# A nanobody on the strands of a conjugal transfer protein

The binder covers a patch of β-strands and neighbouring loops on a conjugal transfer protein. This surface offers exposed backbone, leucine and methionine side chains, and charges of both signs.

Target sequence: MATTQLIQRDMGRTMLIVKANGGTVTVEKKAGDSWVVTDTLAKDGGYLLELGSSYTRITPTAGAYFEVTR

Starting nanobody (VHH), 125 residues: QVQLVESGGGVVQTGDSLMLSCTVSGHISSRDPMGWFRQTPRKQREFVAAIGGNGEMEIYGNSVKGRFTVSRDNAKNMVYLRMNSLKPEDTAVYFCAVSILRVVLLQEPEDYNYWGQGTQVTVSS

Structure prediction before any mutation:
């Protein structure tokens, strides 16, 4: 994934495979009408995340790339 | 408050298989990921394998892909590392670890909160 992905439902524990390529992958949670950055992933690898019940938005920047598994 | 104990280490020959076990006790969630790392005297700790809390989402270090398999038995609070086609380069102290963080970079040792004491694996030529 090289573009922003919206996750509209609770996925519980989720793994992101990140290739940073000099950039970052930003994780945001919806808070009211706003999006709040909760995590900025800057290293290559598999990140296991707890996503919770609110909407989540995942954005690669500056050439970063990610995949969502399971 | 969390204890990990590795077992199953020993001396084997090149090409042999070996299975390591890690027993986890104390206050831990079945959702918490577990990892295997190894260390030799002259090198930094190397990531070997990790597994997500539900027994899914396995990830492997490049040097062991295709030869090692990580698995988990949440009913017994155990994690396993099956090591096939062993090489002398696999000789190391093997550690299991668990993370309780909300966001875990699975290959990063600093993201793991609790560690076992390690078990020696020696692979002879």
């Amino acid at each position: 994934m090289a573009t922003t992905q919206l996750i509209q439902r609770d996925m519980g524990r989720t793994m992101l495979i990140v290739k940073a390529n000099g950039g970052t992958v930003t994780v945001e949670k919806k808070a009211g009408d706003s999006w709040v950055v909760t995590d900025t992933l800057a290293k290559d690898g598999g990140y296991l995340l707890e996503l919770g019940s609110s909407y989540t938005r995942i954005t690669p920047t500056a050439g970063a790339y990610f995949e969502v598994t399971r | 408050q969390v204890q990990l104990v590795e077992s199953g280490g020993g001396v084997v020959q090149t090409g042999d298989s070996l299975m390591l076990s890690c027993t986890v006790s104390g206050h831990i969630s079945s959702r918490d990921p577990m990892g295997w790392f190894r260390q030799t005297p002259r090198k930094q700790r190397e990531f070997v394998a990790a597994i997500g809390g539900n027994g899914e989402m396995e990830i492997y270090g490049n040097s062991v892909k295709g030869r090692f398999t990580v698995s988990r038995d949440n009913a017994k609070n155990m994690v396993y590392l099956r090591m096939n086609s062993l090489k002398p380069e696999d000789t190391a102290v093997y550690f299991c670890a668990v993370s309780i963080l909300r966001v875990v970079l699975l290959q990063e040792p600093e993201d793991y909160n609790y560690w076992g004491q390690g078990t020696q694996v020696t692979v002879s030529s």

Numbering runs sequentially along each chain and follows no antibody scheme. Every structure and binding outcome here is a prediction from a modelled interface, and none is measured.

At the start, the nanobody's third binding loop, CDR3, lies along target G46 to E50, with backbone hydrogen bonds from R102, V104 and L106. Binder P33 in CDR1 and M57 in CDR2 rest on target L48. Salt bridges join binder R31, R102 and E108 to target E50, D39 and K43, respectively. Each trial mutates the best design so far and is compared with it.

## CDR2 and CDR3 along the strands

Trial 1. What happens with G52E + M57L in CDR2 and L105F in CDR3?

Prediction: Binding is far weaker, and the model cannot place the binder reliably. G52 only grazed target L48, but M57 touched target T14, M15, L48 and R70, and L105 lay against target K43, G45 and Y47. A new charge and two reshaped hydrophobic side chains could each disturb the fit.

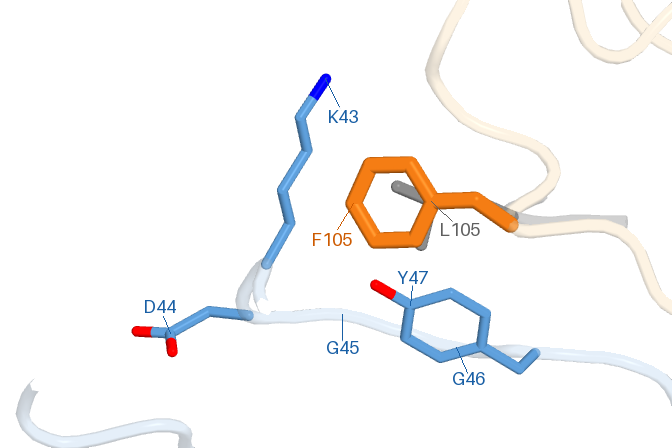
L105F beside target K43, G45 and Y47, with the old side chain gray, the new one orange and target residues blue. Each close-up shows one of several predicted models, with close polar atoms joined by dashes; a bond that most other predictions lack is treated as absent in the text.

Trial 2. How does the starting design take E58I + L105G?

Prediction: The variant underperforms badly in silico, with no dependable pose. E58 hardly reached target M15, so L105G is the likelier cause: glycine removes the whole side chain that covered target K43, G45 and Y47, and loosens the loop.

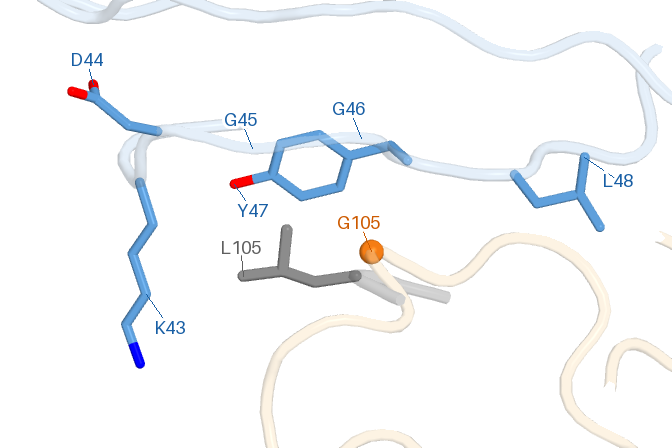
L105G near target K43, G45 and Y47, with the variant laid onto the earlier design's pose.

## The loops around target R13 and L48

Trial 3. What does pairing CDR1 with CDR3 in P33V + L101R do?

Prediction: The pair is expected to help, and it is carried forward. V33 keeps proline's contact with target L48 and adds target R13. L101 only brushed that arginine, whereas R101 hydrogen bonds to it through its own backbone. Binder I59 also gains contact with target M15, and R102 with target E50. A closer fit around target R13 may explain the gain, though neither mutation is tested alone.

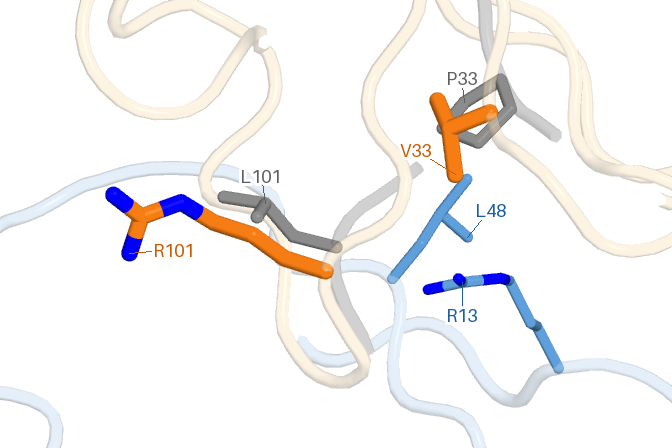
P33V + L101R with target R13 and L48.

Trial 4. Are three hydrophobic swaps, I59V + V104L + L105I, as mild as they look?

Prediction: The variant comes out far behind and has no credible placement. I59 touched target M15, V104 paired its backbone with target L48, and L105 covered target K43, G45 and Y47. All three stay nonpolar, which suggests that size and branching matter somewhere among them.

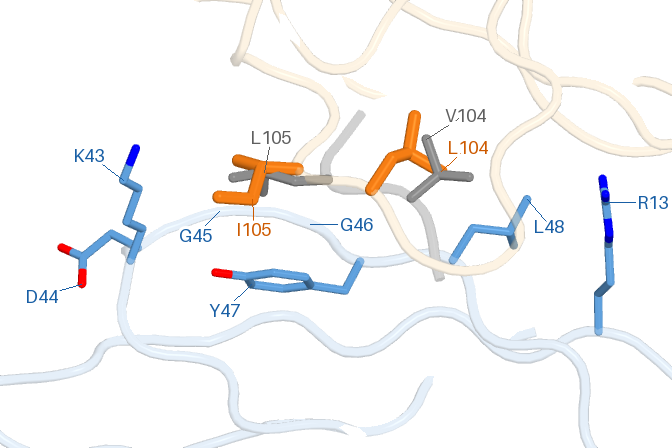
L105I and V104L beside target K43 to L48 and R13.

Trial 5. What follows from R101W + L106E, both in CDR3?

Prediction: These mutations are expected to hurt greatly, and no trustworthy complex forms. R101 bonded through its backbone to target R13, while L106 bonded to the backbone of target G46 and leaned on target L48. Burying glutamate against leucine would be costly, and tryptophan may be too bulky.

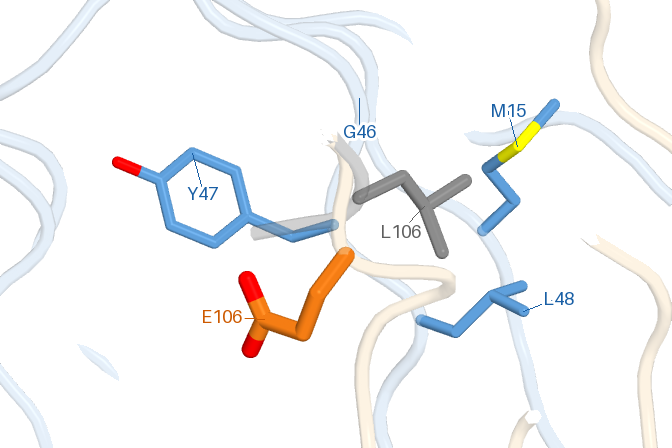
L106E near target M15, G46 and L48, with the variant laid onto the earlier design's pose.

Trial 6. How does CDR3 fare with V103T + L106R + Q107L?

Prediction: Binding is much weaker, with the pose left uncertain. V103 lay against target D39 and L49, and Q107 hydrogen bonded to the backbone of target D44, which a leucine side chain cannot do. Position 106 again receives a charge beside target L48, a plausible source of trouble.

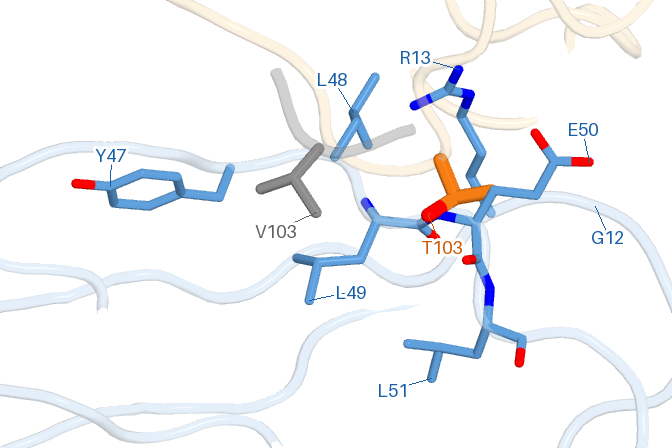
V103T near target Y47, L48 and L49, with the variant laid onto the earlier design's pose.

Trial 7. What about a threonine in each loop, R31T + G52T + V103T?

Prediction: This variant outperforms the best design so far in silico and replaces it. T31 trades the salt bridge with target E50 for a hydrogen bond, keeps its backbone bond to target R13, and touches target G12. T52 reaches target R13, where glycine only skimmed target L48. T103, shaped like valine but bearing a hydroxyl, keeps its packing and adds a hydrogen bond to target D39.

The three share the credit. Since V103T is tolerated here, the loss in trial 6 probably comes from its companions.

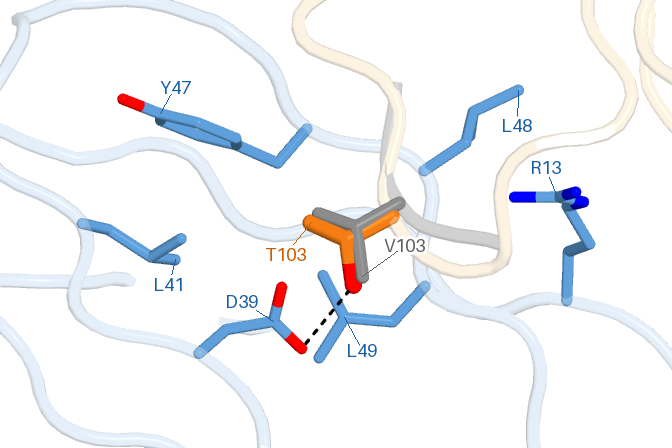
V103T with target D39, Y47 and L49.

## The CDR3 backbone and its side chains

Trial 8. Where do two smaller residues, R102N + L105G, leave the design?

Prediction: It falls far behind, and the model settles on no clear pose. R102 made backbone hydrogen bonds to target R13 and E50 and lay against the latter. Asparagine could keep those bonds in principle, whereas glycine cannot replace the packing of L105 on target K43, G45 and Y47.

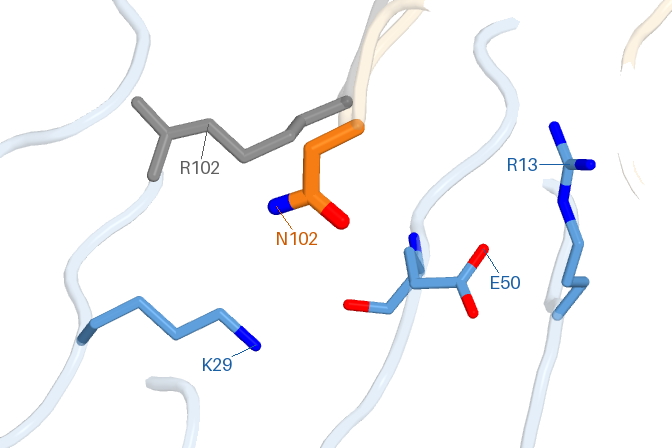
R102N among target R13, K29 and E50.

Trial 9. What is the effect of I59M + R101F + V104F?

Prediction: The set is predicted to be very harmful, leaving no reliable binding arrangement. I59 sat against target M15 and L48, while R101 and V104 bonded through their backbones to target R13 and L48, respectively. Bulky rings might push those backbones out of reach, though the methionine could also contribute.

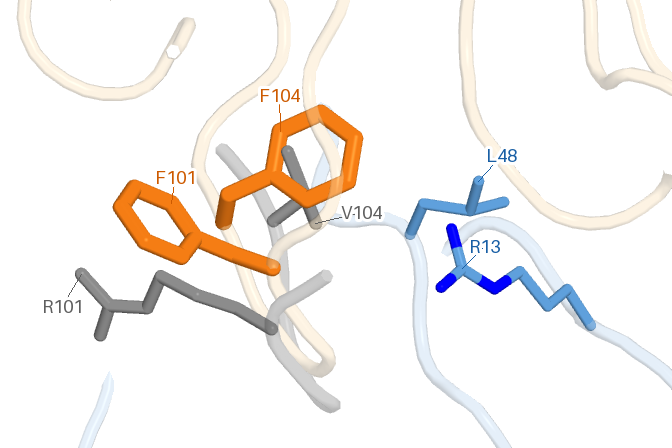
V104F and R101F near target R13 and L48.

Trial 10. How does CDR3 respond to R102K + L106Q + Q107E?

Prediction: Binding is far weaker, and the binder adopts a different pose. K102 loses the backbone bonds to target R13 and E50 and merely grazes target Q8 and M11. Q106 gives up target M15, G46 and L48 for a faint touch on target M1, and E107 loses the bond to target D44. Every polar replacement of L106 has accompanied a large loss, suggesting that it needs a nonpolar side chain.

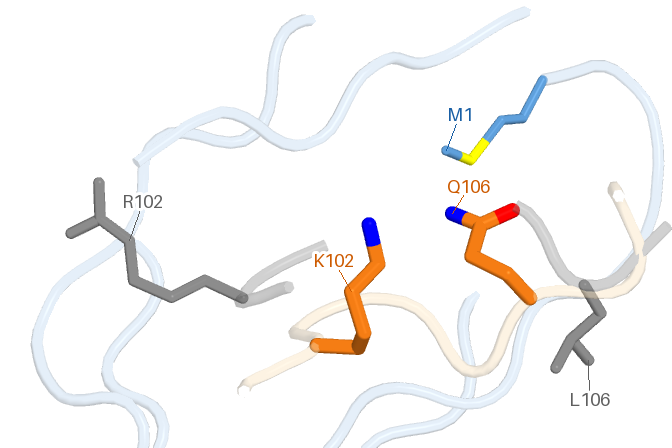
R102K and L106Q with target M1, the old binder laid onto the new pose.

## The rim of the interface

Trial 11. Does E56R + Y112W, in CDR2 and CDR3, change anything?

Prediction: The pair comes out ahead and is kept. E56 only brushed target R70, R56 makes no lasting contact, and position 112 has none before or after. The contacts do not explain this gain.

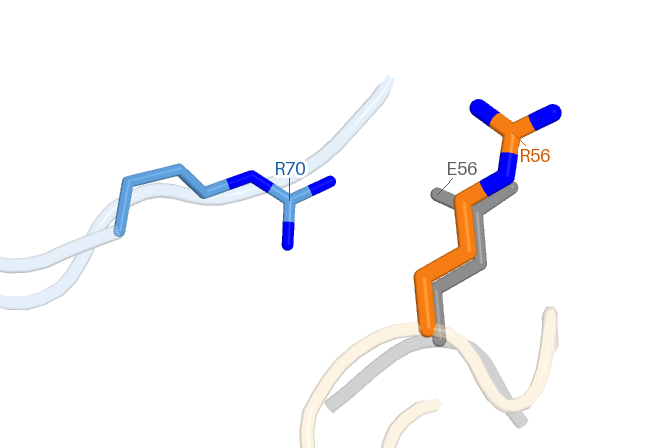
E56R with target R70.

Trial 12. What comes of V33I + R102N?

Prediction: The variant underperforms in silico. I33 still touches target R13 and L48, and N102 keeps the backbone bonds to target R13 and E50, so the contacts leave the loss unexplained. The pose does survive with N102, which points toward L105G as the larger problem in trial 8.

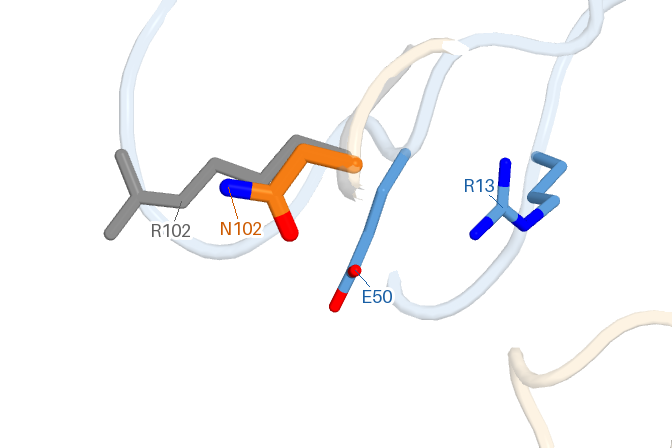
R102N with target R13 and E50.

Trial 13. How do S30E + T103Y + Q107Y perform?

Prediction: Together they are expected to hurt severely. Y103 still touches target D39 and L49, reaches target V27 and hydrogen bonds to target T38, but it loses threonine's bond to target D39 and contact with target Y47. E30 just skims target M11, Y107 loses a faint touch on target G45 and G46, and binder T52 firms up against target R13. The ring reaches farther but may fit less well than threonine, though its partners could share the blame.

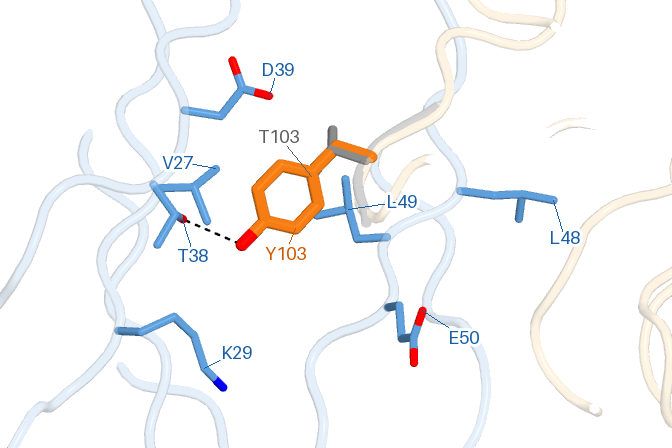
T103Y among target V27, T38, D39 and L49.

Trial 14. What difference does T52L + Q107N make?

Prediction: The pair is predicted to be harmless but no better, so it is not carried forward. L52 rests on target R13, which T52 touches only lightly in the best design so far. N107 loses glutamine's slight contact with target G45 and G46. Both positions seem to allow some variation, unless their effects cancel.

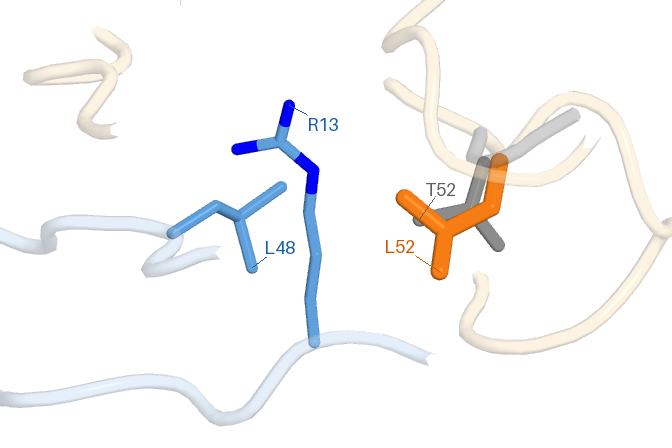
T52L with target R13 and L48.

## CDR3 beside target K43 to E50

Trial 15. What happens to the middle of CDR3 with V104S + L105I?

Prediction: Binding is much weaker, and no convincing pose emerges. V104 paired with the backbone of target L48, and serine favors strand geometry less than valine does. Isoleucine branches closer to the backbone than leucine and may fit poorly against target K43, G45 and Y47.

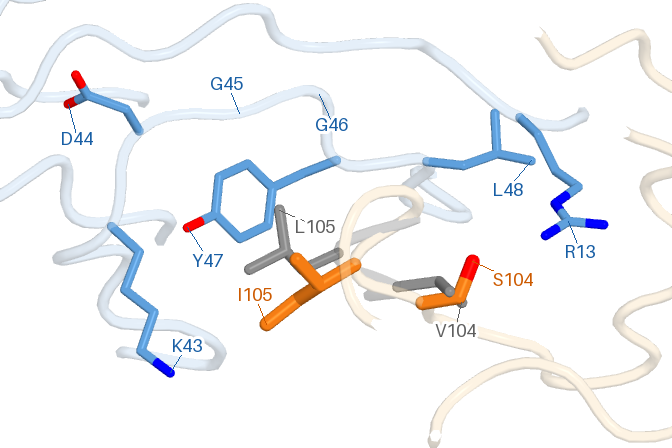
L105I and V104S beside target K43 to L48 and R13.

Trial 16. How does R102L + L105V compare?

Prediction: It comes out far behind, with the binder's position unresolved. The backbone bonds from position 102 to target R13 and E50 survived asparagine, but leucine puts a nonpolar group near those charges. V105 also shortens the side chain that covered target K43, G45 and Y47.

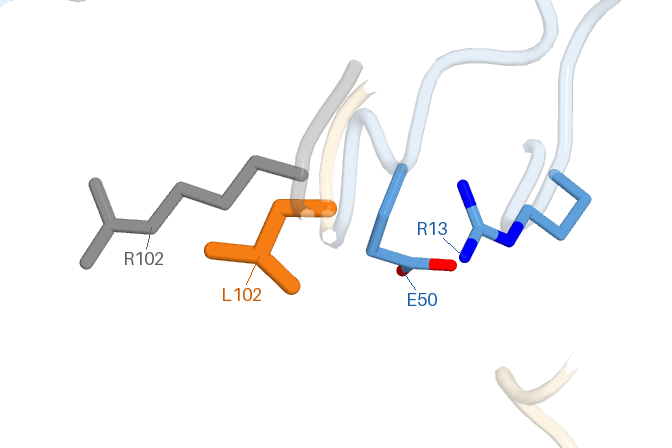
R102L with target R13 and E50.

Trial 17. What does L105I + E108Y do?

Prediction: The variant underperforms heavily in silico and cannot be docked with confidence. Both original residues met target K43, L105 by packing and E108 by a salt bridge. Tyrosine removes that opposite charge, while isoleucine may again be the wrong shape.

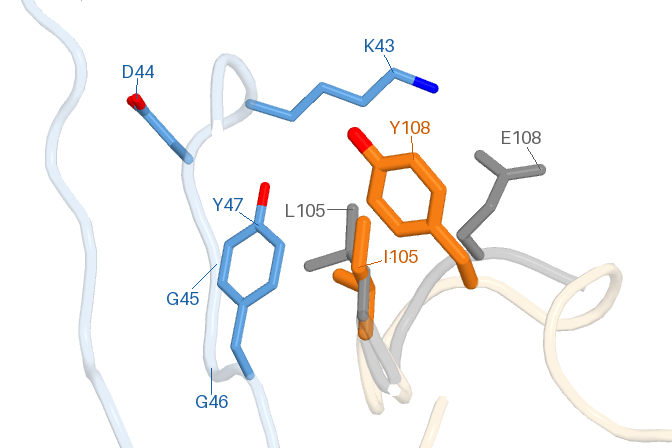
L105I and E108Y beside target K43 to Y47.

## What this target wants from a binder

The best design overall comes from trial 11 and carries R31T + P33V + G52T + E56R + L101R + V103T + Y112W. Its interface is modelled with confidence, and its predicted binding is far stronger than the starting design's.

Final sequence: QVQLVESGGGVVQTGDSLMLSCTVSGHISSTDVMGWFRQTPRKQREFVAAITGNGRMEIYGNSVKGRFTVSRDNAKNMVYLRMNSLKPEDTAVYFCAVSIRRTVLLQEPEDWNYWGQGTQVTVSS

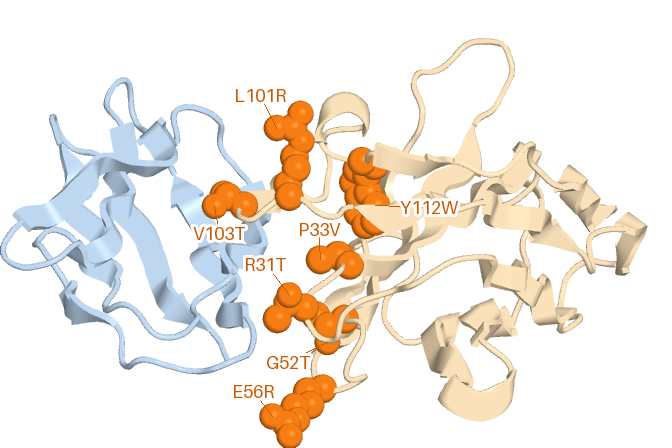
The final complex, with the target pale blue, the binder pale orange and side chains that differ from the start as orange spheres.

The predictions favor a CDR3 whose backbone pairs with the target's strand: R102 with target E50, V104 with target L48 and L106 with target G46. They favor leucine at 105 against target K43, G45 and Y47, and at 106 against target M15 and L48. Every variant changing V104, L105 or L106 falls far behind, although each also carries another mutation.

Around this core, the favored design sets nonpolar V33, M57 and I59 against target L48. Small hydroxyl-bearing T31 and T103 bond to target E50 and D39, and acidic E108 pairs with target K43. The backbones of T31, R101 and R102 hold target R13. Positions 52 and 107 appear more forgiving.

The predictions argue against polar or charged residues at 106, aromatic rings at 101, 103 or 104, replacing R102, and even a conservative swap at 105.